# Mutating a minibinder against a DUF3219 family protein

The target was a DUF3219 family protein from Bacillales.

Target sequence: MDQTIIINDMEINAFNVQVGSTRKNGVTRITLSFDFEVTHAAYHDVTTLLYKNDFRVKVPEKNLEFPAAISSYSTSVVNLYEPGAVGNFNLELTEKE

Starting binder sequence: MSPEMMKEFERQKNILIEELKKTGLTIGEVHGIMHDIMYELFKDHLDGEVFLTIKATDFEPNN

A model of the two together, with the target as the first chain:
């Protein structure tokens, strides 16, 4: 089931969205895991955004907004410089202070 | 692969991981570099069947 996730100001149409929590040093942190497709046209903007490790994440359908960093970043290895190519991305973001 | 070769492979792998940690690059930047290297080396043989995953815990010394 697809949901919109907003990372900084980029809207992502995500699927397989899983919201959870983790505990580190006695502090409970939100985790967010999801899949999304990245087209040739979007490739540069998405990867440039994800070079950062400090994000403002919004999940409007769940009324969630939190600062986060990447805890897992997975992609298919394809040539996204070819028109028509589609990459499959998975991100796991963990709430930071 | 012999046990001796597996030990040497592991040692060389750990050296490279430690050098990556010293760069101060983010997970996203490391992923991008490694993706480009994999594509450059294997481009005609990578047709979406291979995934590259970088986890934050892989960069901690005691994980």
């Amino acid at each position: 089931m697809d949901q919109t996730i907003i990372i900084n100001d980029m809207e992502i149409n995500a699927f397989n969205v899983q919201v959870g929590s983790t505990r580190k040093n006695g502090v409970t942190r939100i985790t967010l895991s999801f899949d999304f497709e990245v087209t040739h046209a979007a490739y540069h903007d998405v990867t440039t955004l994800l070079y950062k490790n400090d994000f403002r994440v919004k999940v409007p359908e769940k009324n969630l907004e939190f600062p986060a960093a990447i805890s897992s970043y997975s992609t298919s290895v394809v040539n996204l410089y070819e028109p028509g190519a589609v990459g499959n991305f998975n991100l796991e973001l963990t709430e930071k202070e | 692969m012999s046990p001796e070769m597996m030990k040497e492979f592991e040692r060389q792998k750990n050296i490279l991981i430690e050098e990556l940690k010293k760069t101060g690059l983010t997970i996203g930047e490391v992923h991008g570099i490694m993706h480009d290297i994999m594509y450059e080396l294997f481009k005609d043989h990578l047709d979406g069947e291979v995934f590259l995953t970088i986890k934050a815990t892989d960069f901690e010394p005691n994980n």

All structures and binding effects described here were predicted by computation, and none was measured.

1. The binder mutation Ile54→Val reduced predicted binding relative to the starting design, which remained the baseline. Ile54, in the binder's strand, had made a backbone-to-backbone hydrogen bond with target Tyr73, whereas the variant could not be placed reliably on the target. Valine offers the same backbone groups, so that bond did not explain the result.

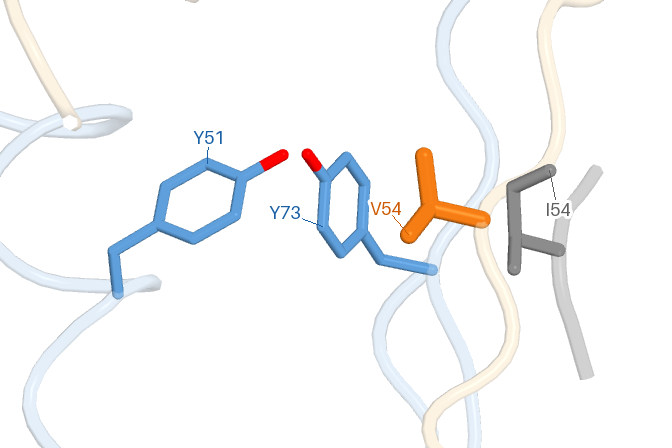
Ile54→Val near target Tyr51 and Tyr73, with the old side chain in gray, the new one in orange and target residues in blue. Each close-up shows one of several predicted models, with close polar atoms joined by dashes; the description keeps to bonds found in a majority of the models.

2. With Leu20→Ala, in the binder's first helix, the modelled interaction got much stronger. Neither side chain touched the target consistently, but contacts shifted elsewhere. Binder Phe9 took over from Met38 against target Val77, and binder Tyr39 gave up its hydrogen bond to target Asn79 while gaining contact with Val77 and Val78. The smaller residue may have let the helices settle differently against this target loop. Ala20 was carried forward in the new baseline.

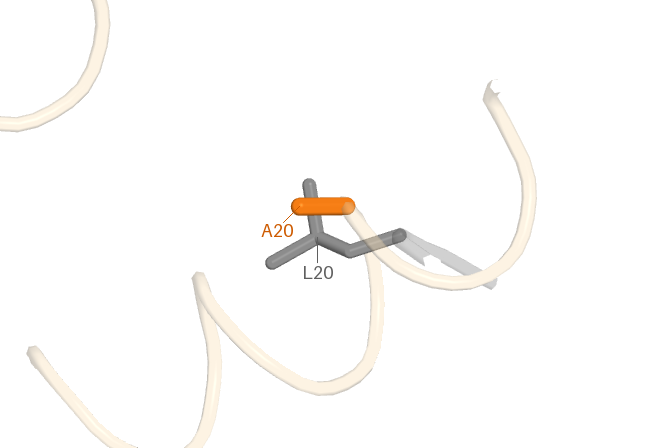
Leu20→Ala, with no target residue near enough to be shown.

3. The variant combining Glu29→Gln in the second helix with Ile54→Val was far inferior by the score and was dropped. Gln29 still lay against target Tyr51, and Val54 kept the backbone bond to target Tyr73. Elsewhere, binder Met38 replaced Phe9 at target Val77, and binder Glu49 lost its packing against target Ser76, suggesting a wider shift in fit.

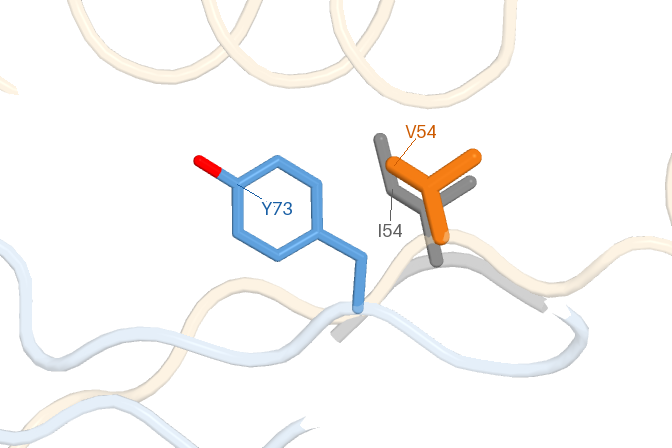
Ile54→Val beside target Tyr73.

4. Lys55→Arg, in the strand, left predicted binding essentially unchanged and was not kept. Lysine had rested against target Ser72, while arginine only grazed Ser71 and Ser72. Both are long and positively charged, and the looser contact appeared to matter little.

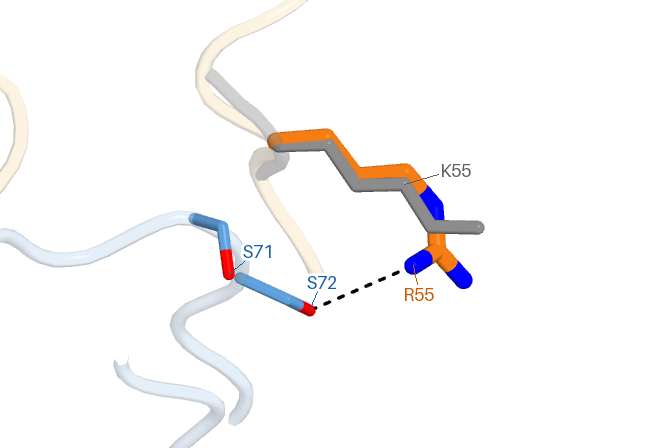
Lys55→Arg with target Ser71 and Ser72.

5. Pairing Ile54→Val with Lys55→Arg gave a variant about level with the baseline by the score. The backbone bond to target Tyr73 persisted, and this time Arg55 both packed against target Ser72 and hydrogen-bonded to it. The extra bond brought no evident benefit, perhaps because such polar groups are satisfied equally well by water. Neither mutation was retained.

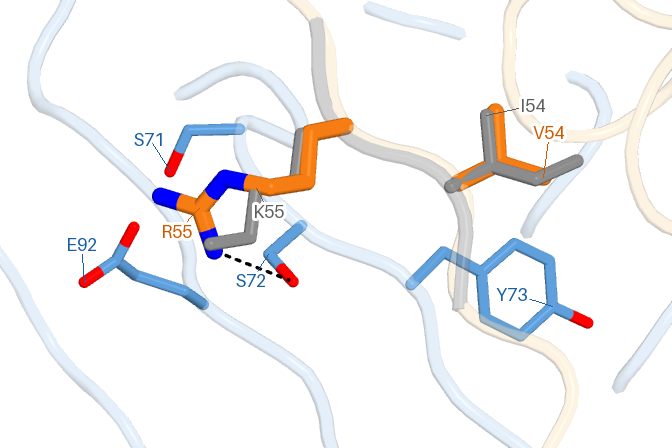
Ile54→Val and Lys55→Arg alongside target Ser71, Ser72, Tyr73 and Glu92.

6. A variant carrying Ile33→Lys and Lys55→Arg was predicted to bind much worse. Position 33, in the second helix, had no lasting target contact before or after, and Arg55 merely brushed target Ser71 and Ser72. Binder Phe9 yielded target Val77 to Met38, and binder Glu49 lost both its packing against target Ser76 and its hydrogen bond to Asn88. Since Arg55 alone had been tolerated, Lys33 was the likelier cause, possibly because its charge disturbed hydrophobic packing within the binder.

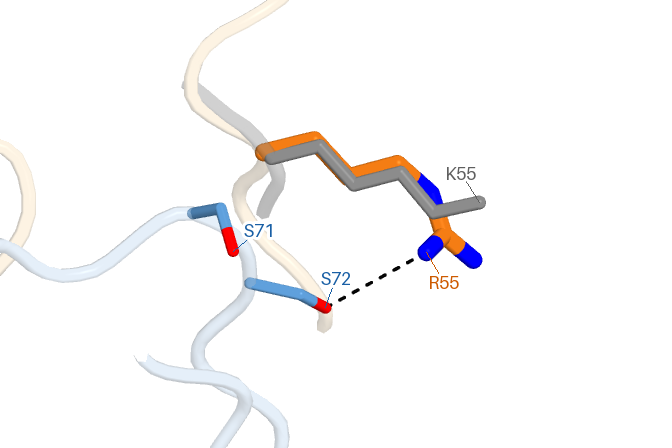
Lys55→Arg near target Ser71 and Ser72.

7. His35→Asn together with Leu52→Lys sharply reduced predicted binding. His35, in the second helix, had packed against target Val77 and hydrogen-bonded to the backbone of Ser76 and Val78. Leu52, in the strand, had paired its backbone with that of target Thr75. The variant gave no trustworthy bound arrangement, and the loss could not be assigned to either mutation alone.

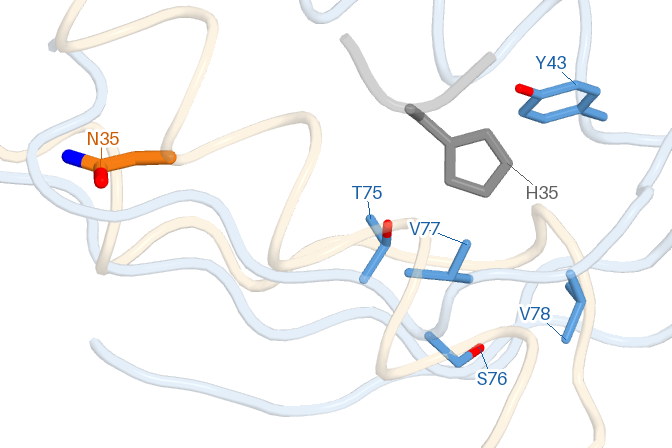
His35→Asn, overlaid on the baseline pose, with target Tyr43 and Thr75 through Val78.

8. On its own, Glu29→Gln made no appreciable difference to the modelled interaction, and the baseline stood. Glutamine leaned on target Tyr51 as glutamate had. The two are similar in size, so this contact seemed not to require a negative charge.

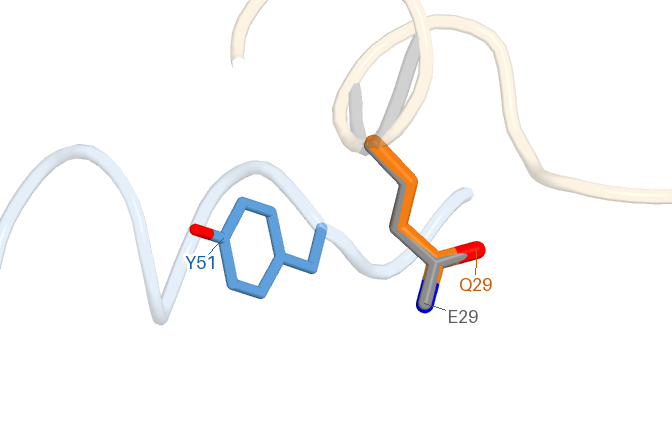
Glu29→Gln beside target Tyr51.

9. The modelled interaction got much weaker with Gly28→Ala, in the second helix. Glycine had only skimmed target Leu50, Tyr51 and Tyr73, while alanine packed against all three. Binder Met38 again replaced Phe9 at target Val77. The added methyl group probably acted as a wedge where the helix approached the target closely, so more local contact did not mean a better fit.

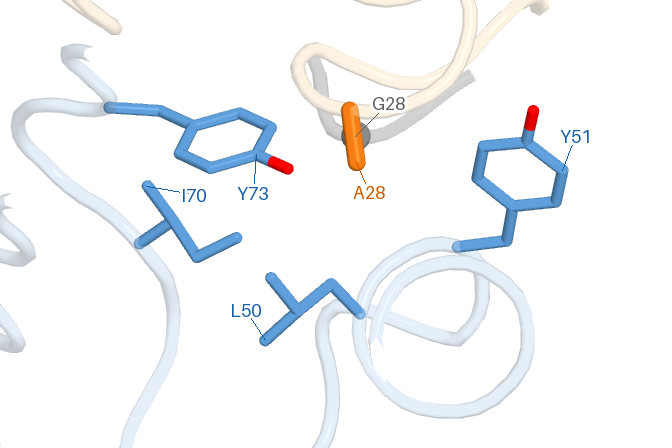
Gly28→Ala among target Leu50, Tyr51, Ile70 and Tyr73.

10. Val50→Ser, in the loop before the strand, combined with Ile54→Val was markedly inferior by the score. Their backbone bonds to target Val77 and Tyr73, respectively, survived. However, binder Phe9 lost target Val77, and binder Glu49 lost target Ser76 and Asn88. A small polar serine may have deprived the loop of hydrophobic support, although it was not tested alone.

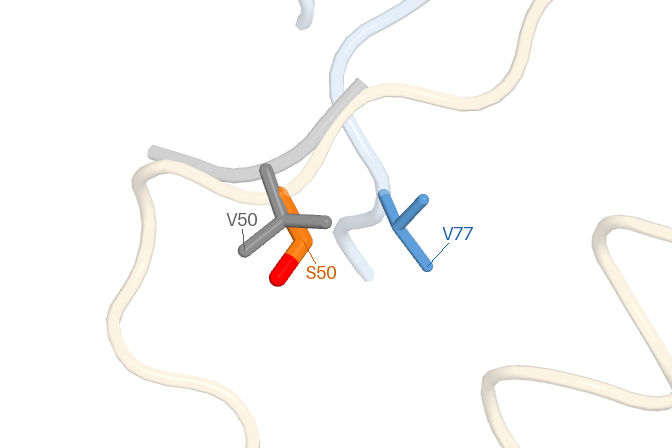
Val50→Ser next to target Val77.

11. The His35→Met variant was predicted to bind worse than the baseline. Methionine preserved the packing against target Val77 but lacked histidine's hydrogen bonds to the backbone of Ser76 and Val78. Hydrophobic contact alone apparently could not replace a ring that also engaged the target's polar backbone.

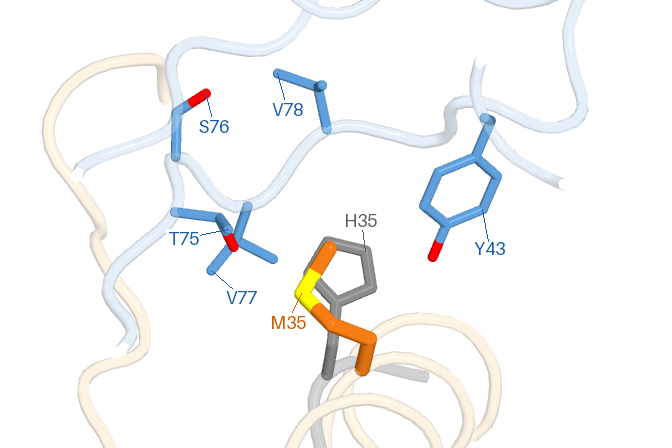
His35→Met with target Tyr43 and Thr75 through Val78.

12. Predicted binding was greatly reduced by Asp36→Leu plus Tyr39→His, both in the second helix. Asp36 had been in marginal contact with target Tyr43 and Tyr81, while Tyr39 had lain across target Val77, Val78 and Asn79. No dependable placement emerged for the variant. Losing the larger aromatic side chain was a plausible cause, but the new leucine could also have contributed.

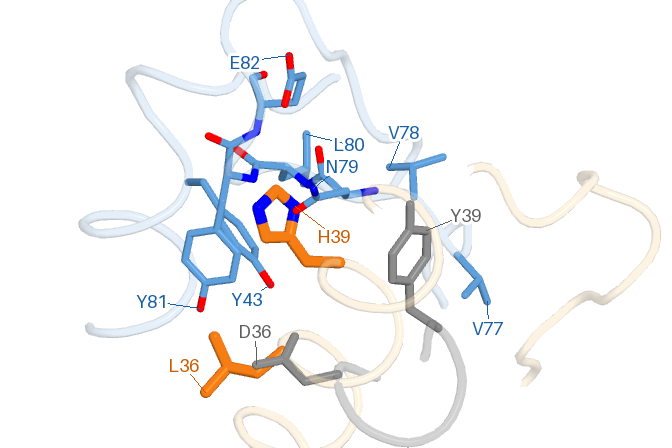
Tyr39→His and Asp36→Leu, overlaid on the baseline pose, with target Tyr43 and Val77 through Glu82.

13. Tyr39→Asn made the modelled interaction far weaker. Asparagine touched target Asn79 and hydrogen-bonded to its backbone, but no longer covered Val77 and Val78. Binder Phe9 and Glu49 also lost their target contacts, while binder Ile27 gained target Tyr73 and binder Met38 returned to Val77. The hydrogen bond seemed a poor exchange for an aromatic ring against the hydrophobic valines.

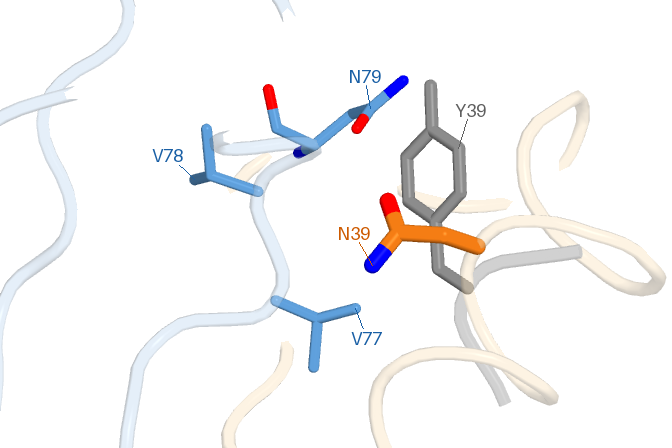
Tyr39→Asn with target Val77, Val78 and Asn79.

14. With Ile54→Leu and Lys55→Ala, predicted binding stayed about the same, and neither mutation was adopted. Leu54 maintained the backbone bond to target Tyr73, while Ala55 scarcely reached Ser71 and Ser72. This stretch of strand appeared to depend more on backbone pairing than on a long side chain at position 55.

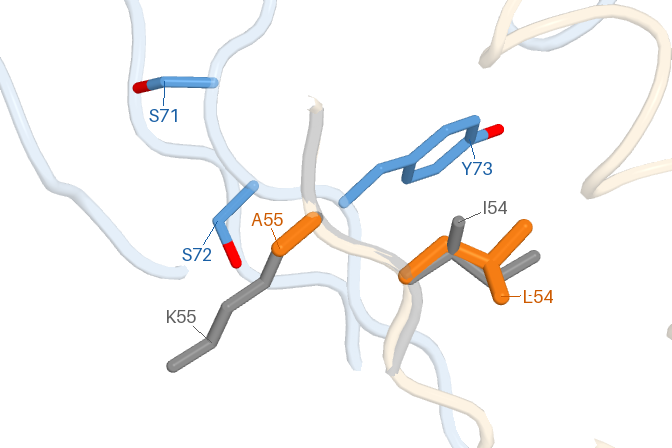
Ile54→Leu and Lys55→Ala beside target Ser71, Ser72 and Tyr73.

15. Ile54→Val alone, now on the Ala20 baseline, left predicted binding roughly unchanged and was not kept. The backbone bond to target Tyr73 remained. The same mutation had been harmful in the starting design, so its effect depended on the surrounding sequence. Likewise, Val54 and Gln29 were each tolerated separately yet costly together in variant 3, which their own contacts did not explain.

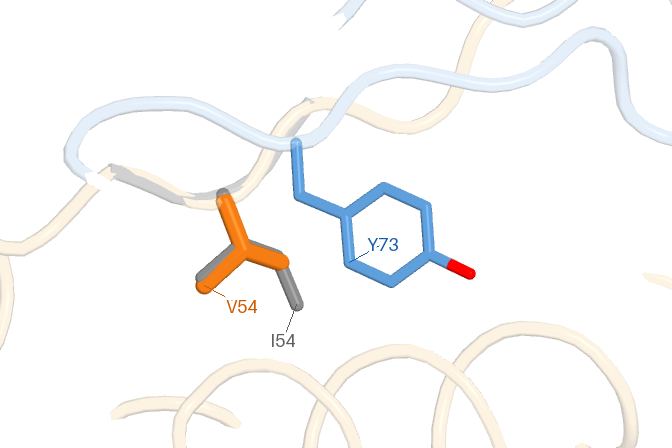
Ile54→Val with target Tyr73.

16. Val30→Lys, in the second helix, together with Ile54→Val improved predicted binding and became the new baseline. Neither residue at position 30 made a persistent target contact. Val54 kept the backbone bond to target Tyr73, and binder Lys55 lost its packing against target Ser72. Because Val54 alone had been neutral, the gain probably involved Lys30, by itself or in combination, though the contacts offered no mechanism.

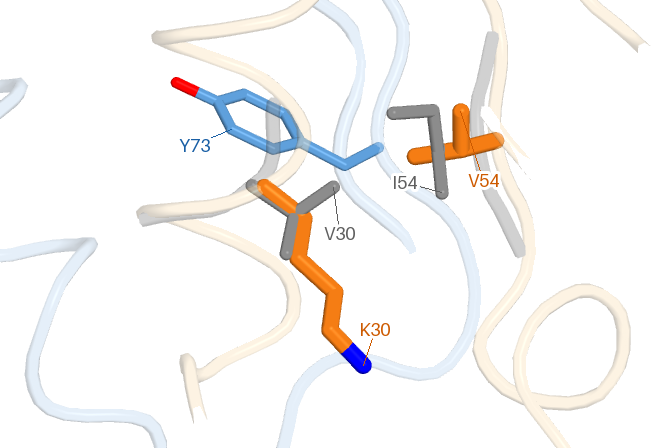
Ile54→Val and Val30→Lys, shown with target Tyr73.

The best design overall was variant 16, which carried Leu20→Ala, Val30→Lys and Ile54→Val. It was predicted to bind far better than the starting design, and its interface was modelled with confidence.

Final binder sequence: MSPEMMKEFERQKNILIEEAKKTGLTIGEKHGIMHDIMYELFKDHLDGEVFLTVKATDFEPNN

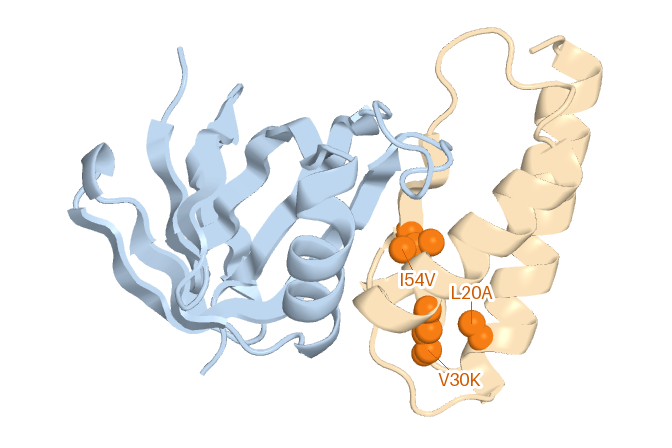
The final complex, with the target in pale blue, the binder in pale orange and side chains that differ from the start as orange spheres.

For this target, the predictions favored a binder that paired its backbone with the target's strand: binder residues 50, 52, 54 and 56 bonded to target Val77, Thr75, Tyr73 and Ser71, respectively. Once Ala20 was present, position 54 could take isoleucine, valine or leucine, and position 55 lysine, arginine or alanine. Binder Thr26, Ile27, His31, Leu46, Glu49, Phe51 and Thr53 also lined the interface, but their side-chain preferences were untested.

Around target Val77, the predictions favored a large aromatic tyrosine at binder position 39, a histidine able to pack and hydrogen-bond at 35, and probably a hydrophobic residue at 50. They also favored contact from binder Phe9, which disappeared in every much weaker variant that could still be placed. Near target Tyr51, glycine was preferred at binder position 28, and away from the interface, alanine at 20 and lysine at 30 alongside Val54. The changes to avoid were added bulk at 28, smaller residues at 39, loss of hydrogen bonding at 35, Gln29 combined with Val54 and, less certainly, lysine at 33.